Nanobody variants against a TIGR02444 family protein

The target, a TIGR02444 family protein: MNLLNGDDFWLFACDLYSKGDMQTRLLDYQNQQGKNVNLCLLLYYLDSLNLAISQAQLNELEQSIREFDQQVLKPLRATRAYLKANQTEIADYAVIRKELLSAELKLEKQQQQMLVEKMNTLTLEPNSRATNVMLYVGEL

The starting nanobody, numbered sequentially along its chain: QLQLVESGGGLVQAGGSMRLSCAASRNDEFIVMGWHRQAPGKQRELVAKIIITRTDYADSVKGRFTISRDNTKNTVYLQMNSLKVEDTAVYYCAASTGFSHPRYWGQGTQVTVSS

Modelled complex:
């Protein structure tokens, strides 16, 4: 089994996010379906590697980050959104926003690493036609 | 709100060179920074992007344009050499601060290449 590298995933994710309408598509998955963007990005990465996951393996990946997402990233984003909406009442808003975004980015990297580590415990099937993201965002 | 401010555009003769600069108003960490352009009547298109130290270019500008970043000044540059009339466009700086965030755009700078 080939082990995935977190730095390679990060570079892939940044590149994919910059292409075409991918940002809009990923934000729509998050905002309209409640899907995790980092998991979507990993599933696209697996497609690029010609690897297919099963529904059971997708469930394991989703479970591996559920608590971190619920306890860390979602509350952090909610805090940032509240501060933005009330920024005229926050004296050092610009500095505080910068520190929160920096921390959020580091925690997104941590979540990607958690996904890679979980993924590396799984045995995937080669598949040149893999469309893994459809298992997550499509109707099943 | 993050502000991206482009500078360095203007009029240049075909075959000439020009350097665009984009300064970010905040010291945010960016996952991607890049340049797009929009010629009259056309859709905005990617010209160049930089991810950490990795660069990527549209085929039409490869070998002529170079993107670079000065992390100490939170500035990204586009060096444009061997300019052609078809490079005439409004050039926009773009940046992303995270995967759950919208992409930010500058207000644009006009580049006009005369024959």
């Amino acid at each position: 089994m080939n082990l995935l590298n977190g730095d390679d995933f990060w570079l892939f994710a940044c590149d994919l996010y910059s292409k075409g309408d991918m940002q809009t598509r990923l934000l729509d998955y998050q905002n309209q379906q409640g899907k995790n963007v980092n998991l979507c990005l990993l599933l696209y990465y697996l497609d690029s590697l010609n690897l297919a996951i099963s529904q059971a393996q997708l469930n394991e990946l989703e479970q591996s980050i559920r608590e971190f997402d619920q306890q860390v990233l979602k509350p952090l984003r909610a805090t940032r959104a509240y501060l933005k909406a009330n920024q005229t009442e926050i004296a050092d808003y610009a500095v505080i926003r910068k520190e929160l975004l920096s921390a959020e980015l580091k925690l997104e990297k941590q979540q990607q690493q958690m996904l890679v580590e979980k993924m590396n415990t799984l045995t995937l099937e080669p598949n040149s036609r893999a469309t893994n993201v459809m298992l997550y965002v499509g109707e099943l | 709100q993050l502000q991206l401010v482009e500078s360095g555009g203007g009029l240049v003769q075909a075959g000439g060179s020009m350097r665009l600069s984009c300064a970010a108003s905040r010291n945010d960490e960016f996952i991607v920074m890049g340049w797009h352009r929009q010629a009259p009547g056309k859709q905005r298109e990617l010209v160049a992007k930089i991810i950490i130290t990795r660069t990527d270019y549209a085929d039409s500008v490869k070998g002529r344009f170079t993107i670079s970043r000065d992390n100490t000044k939170n500035t990204v540059y586009l060096q444009m050499n061997s300019l052609k009339v078809e490079d005439t466009a409004v050039y926009y700086c773009a940046a992303s601060t995270g995967f759950s965030h919208p992409r930010y755009w500058g207000q644009g700078t006009q580049v006009t290449v005369s024959s």

All complexes described here were modeled, and all binding outcomes were predicted from them rather than measured.

The first variant put I31W into CDR1 of the starting nanobody, the initial parent, and predicted binding was weaker. Isoleucine had rested against the target's W10, C14 and L105, a largely nonpolar patch. The variant could not be placed reliably on the target, so the new contacts were unknown, but tryptophan may have been too bulky for this space.

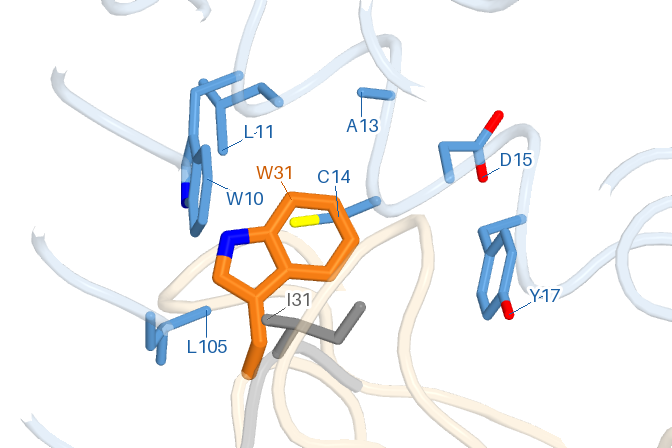
I31W laid onto the parent's pose, with the old side chain in gray, the new one in orange and target residues, including W10, C14 and L105, in blue. In every panel, a dashed line is a polar contact in that particular model; only those that persist from model to model count as bonds in the text.

The double mutation I51L/F99D was expected to reduce affinity as well. In the parent, I51 of CDR2 touched target C14 and D15, while F99 of CDR3 nestled among target W10, A13, C14, Y17 and L41. Modeling gave no trustworthy pose for the variant. Burying a charged aspartate in such hydrophobic surroundings would probably be costly, although its effect could not be separated from that of I51L.

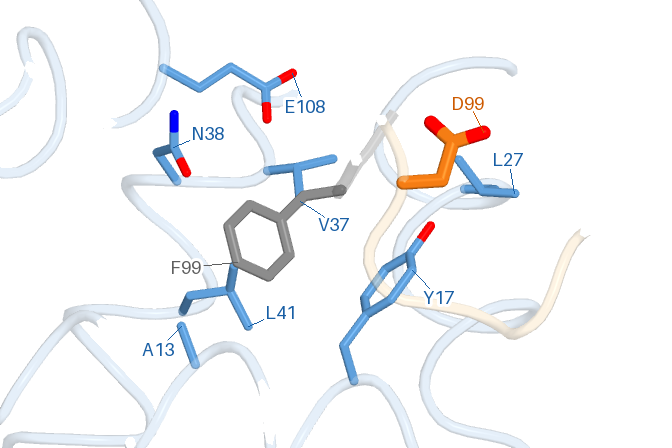
F99D laid onto the parent's pose, near target A13, Y17, V37 and L41.

E29K reversed a charge in CDR1 and weakened predicted binding. The glutamate had lain against target L105 and formed a salt bridge with target K106. A lysine might repel K106 instead, but the variant's position was too uncertain to confirm this. The starting design remained the parent.

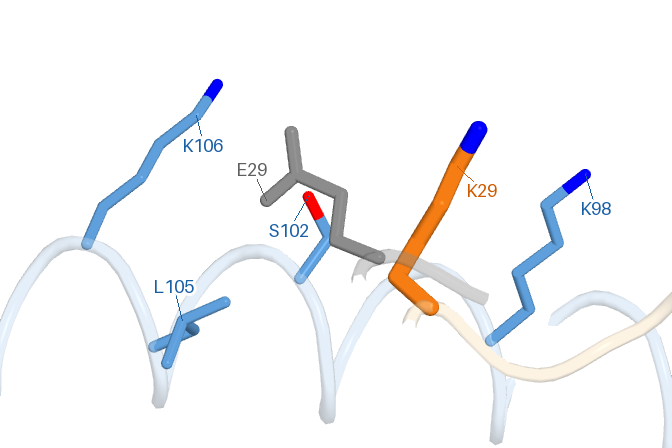
E29K beside target K98, S102, L105 and K106.

With S100Y in CDR3, predicted binding was stronger. Serine had hydrogen bonded to target Q30 and touched R77. Tyrosine reached further, packing against the target's Q30, V37, R77 and E108 and hydrogen bonding to the V37 backbone. Its ring and hydroxyl plausibly suited this mix of polar and nonpolar groups. Among other shifts, the nanobody's H101 exchanged a hydrogen bond with target E104 for packing on L101. This variant became the parent.

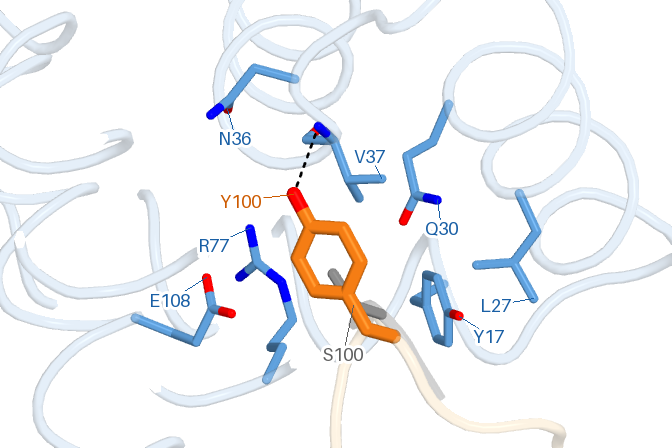
S100Y among target Q30, V37, R77 and E108.

The pair I52R/R103L was expected to enhance affinity, and both mutations were carried forward. In CDR2, I52 had packed against target W10 and L11, whereas the arginine found no stable partner in this model. In CDR3, R103 had made hydrogen bonds with target S18, G20 and Q23, whereas the leucine simply leaned on Q23. The nanobody's I31 regained contact with target W10, but its E29 lost the salt bridge to K106. These changes, mostly losses, did not explain the improvement.

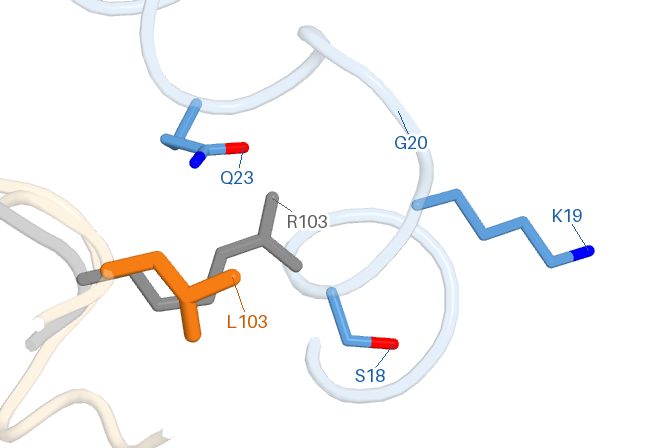
R103L next to target S18, K19, G20 and Q23.

The reversion L103R left predicted binding about the same. Arginine recovered its hydrogen bonds to the backbone of target S18 and G20 without evident benefit, perhaps because water competes well for such bonds. This suggested that the preceding gain owed more to I52R than to R103L. The parent kept L103.

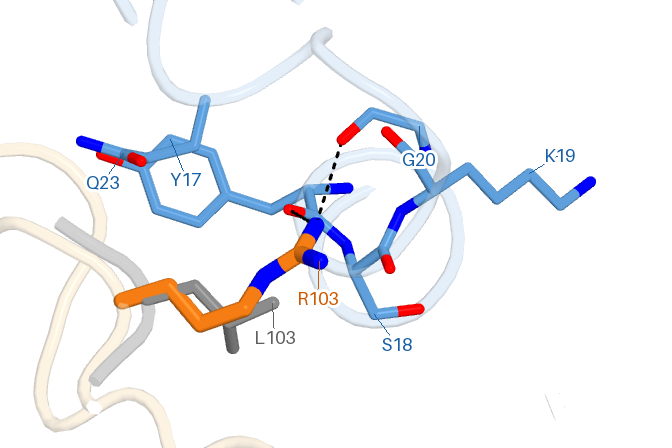
L103R with target Y17, S18, G20 and Q23.

Predicted binding was far weaker when two adjacent CDR3 residues changed in F99W/Y100L. F99 had occupied the hydrophobic site around target W10, Y17 and L41, and Y100 had spanned target Q30, V37, R77 and E108. No dependable arrangement emerged for the variant. Tryptophan may have crowded the first site, and leucine had no hydroxyl to offer the second, but neither mutation could be blamed alone.

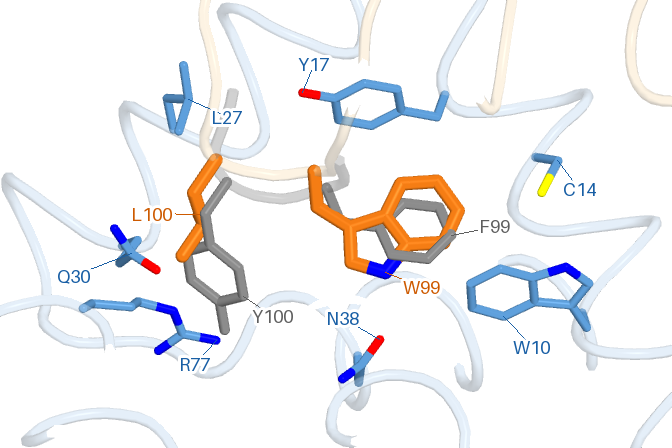
F99W/Y100L amid target W10, C14, Y17, Q30 and R77.

N27H/Y100T made little difference to expected affinity and was not retained. In CDR1, N27 had hydrogen bonded through its backbone to target K98, which histidine only grazed. Threonine preserved the tyrosine's packing on target Q30 and V37 but gave up R77 and E108. Meanwhile, the nanobody's I31, V32 and S96 gained contacts with target Y17, possibly offsetting losses here and elsewhere. The effect of threonine by itself remained unknown.

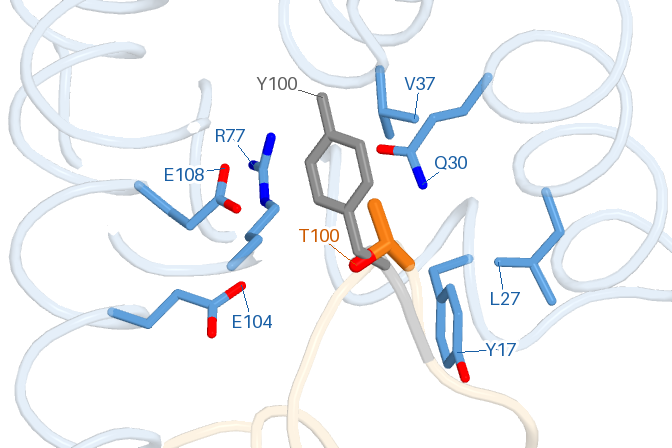
Y100T near target Y17, Q30, V37 and R77.

S96I, in CDR3, strengthened predicted binding. Serine had scarcely reached target Y17, while isoleucine packed against both Y17 and S18. The nanobody's V32 also regained contact with target C14, and a backbone hydrogen bond to target Y17 passed from F99 to Y100. The larger, nonpolar side chain probably filled space that serine had left open. This variant became the parent.

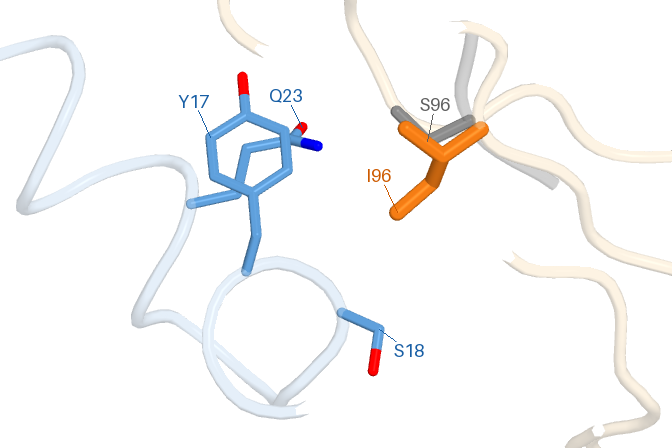
S96I facing target Y17, S18 and Q23.

The CDR2 mutation K49I was expected to reduce affinity. Lysine had formed a salt bridge with target D15 and a hydrogen bond with S18. Isoleucine still touched D15 but could supply neither interaction. The likely cost was that an acidic group now faced a hydrocarbon where it had once had a complementary charge, and K49 stayed.

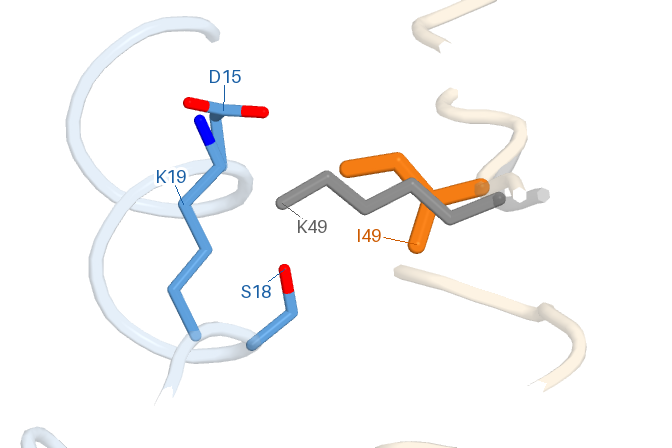
K49I alongside target D15, S18 and K19.

Trimming a CDR1 side chain with V32A made predicted binding much weaker. Valine had sat against target C14 and S18, and alanine held no lasting contact with the target. The size of the loss suggested that these two methyl groups completed a close fit, so that even a small residue could matter greatly.

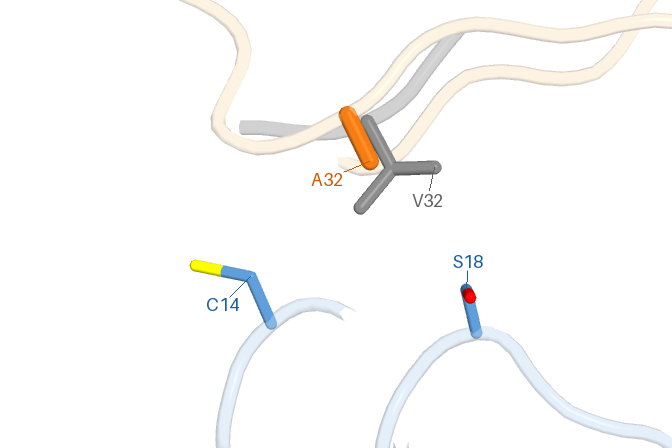
V32A opposite target C14 and S18.

For Y100K, predicted binding was weaker than for the parent. Lysine formed salt bridges with target D69 and E108 and still lay along V37 and R77. However, it lost the tyrosine's packing on target Q30 and its hydrogen bonds to V37 and R77, and the neighboring H101 of the nanobody stopped packing on target R80. The new charge pairs apparently did not repay these losses.

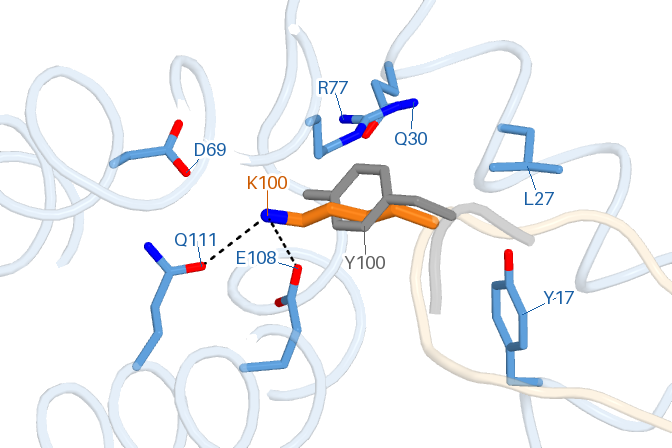
Y100K surrounded by target Q30, D69, R77 and E108.

Expected affinity was essentially unchanged by G98L in CDR3. Glycine had only brushed target Y17 and L105, whereas leucine packed against the target's L101, E104, L105 and E108. At the same time, the nanobody's E29 and I31 both lost their hold on L105, so the leucine may have traded existing packing for its own. The parent retained glycine.

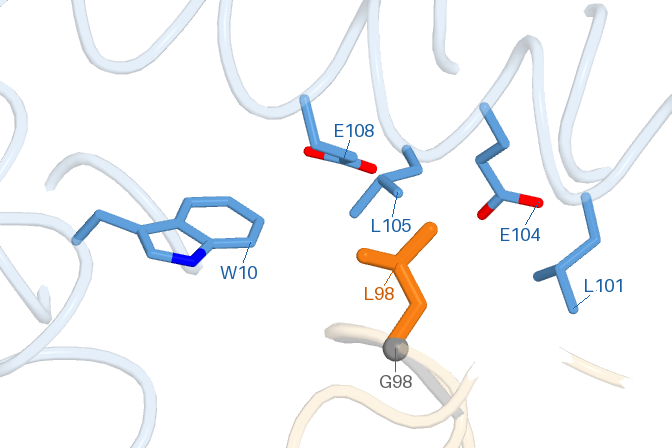
G98L beside target L101, E104, L105 and E108.

I96H was expected to reduce affinity sharply. Histidine packed against target Y17 and S18 just as isoleucine had, so the contacts alone did not account for the drop. Since isoleucine also outperformed serine, the site may have preferred a branched, nonpolar side chain to a polar one, whether small or ring-shaped.

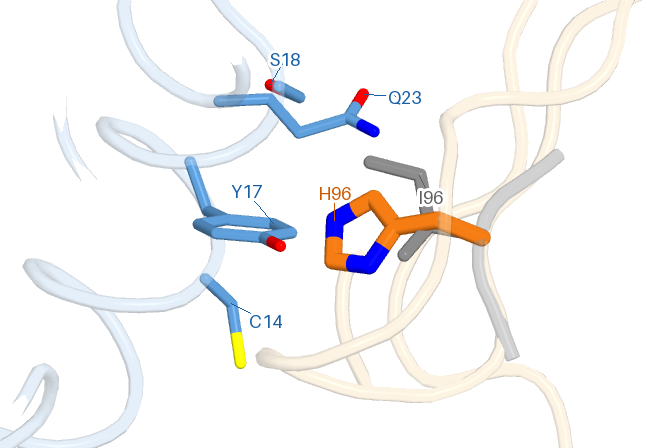
I96H with target C14, Y17, S18 and Q23.

Y100M led to weaker predicted binding. Methionine kept the backbone hydrogen bond to target Y17 and packed against the target's L27, V37 and R77, but it lost Q30, E108 and the hydrogen bonds to V37 and R77. Tyrosine and threonine had each packed on both Q30 and V37, while serine, lysine and methionine had not, hinting that this pairing mattered more than size.

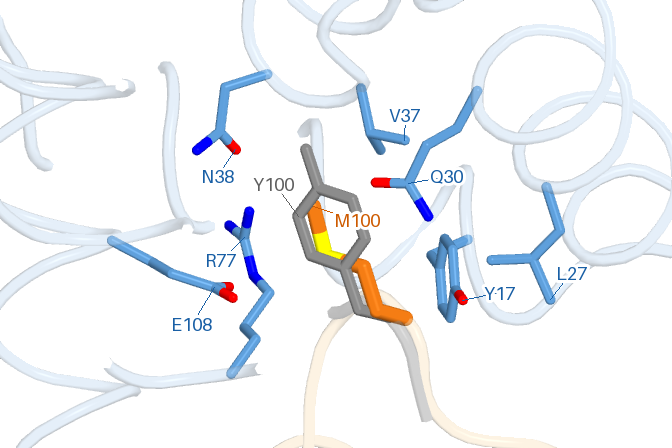
Y100M among target L27, Q30, V37, R77 and E108.

The best design overall carried I52R/S96I/Y100 in place of the starting I52, S96 and S100, together with R103L. Its predicted binding was far stronger than that of the start, and its interface was modeled with moderate confidence.

Its sequence: QLQLVESGGGLVQAGGSMRLSCAASRNDEFIVMGWHRQAPGKQRELVAKIIRTRTDYADSVKGRFTISRDNTKNTVYLQMNSLKVEDTAVYYCAAITGFYHPLYWGQGTQVTVSS

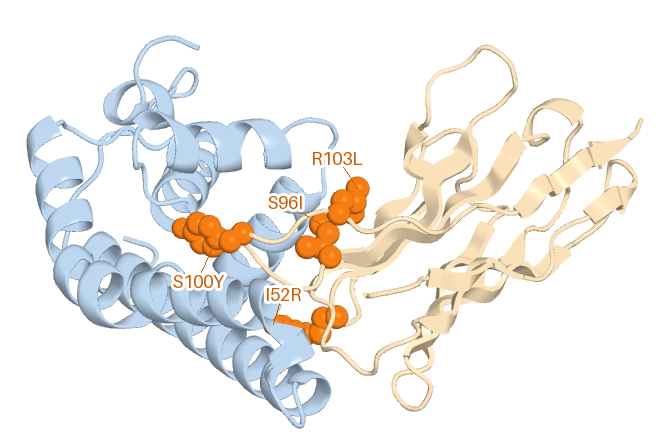
The whole final complex, with the target in pale blue, the nanobody in pale orange and the side chains changed by I52R/S96I/S100Y/R103L as orange spheres.

The predictions favored a binder that covered the target's W10, C14, Y17 and S18 with closely fitting hydrophobic side chains: isoleucine at 31, valine at 32, isoleucine at 96 and phenylalanine at 99, although F99 was only ever changed alongside another residue. At binder position 100 they favored tyrosine, which combined packing on target Q30 and V37 with hydrogen bonds, and at 49 a lysine to pair with target D15. Arginine at 52 appeared helpful for unclear reasons, touching target L11 in the final model despite lying near the like charge of K109. Position 103 accepted leucine or arginine, and position 98 glycine or leucine.

The predictions argued against tryptophan at 31, shrinking the side chain at 32, polar residues at 96, removing the positive charge at 49 and placing one at 29. Lysine and methionine were poorer choices than tyrosine at 100, and extra salt bridges or packing brought no predicted gain in Y100K or G98L, where they came at the expense of contacts already in place.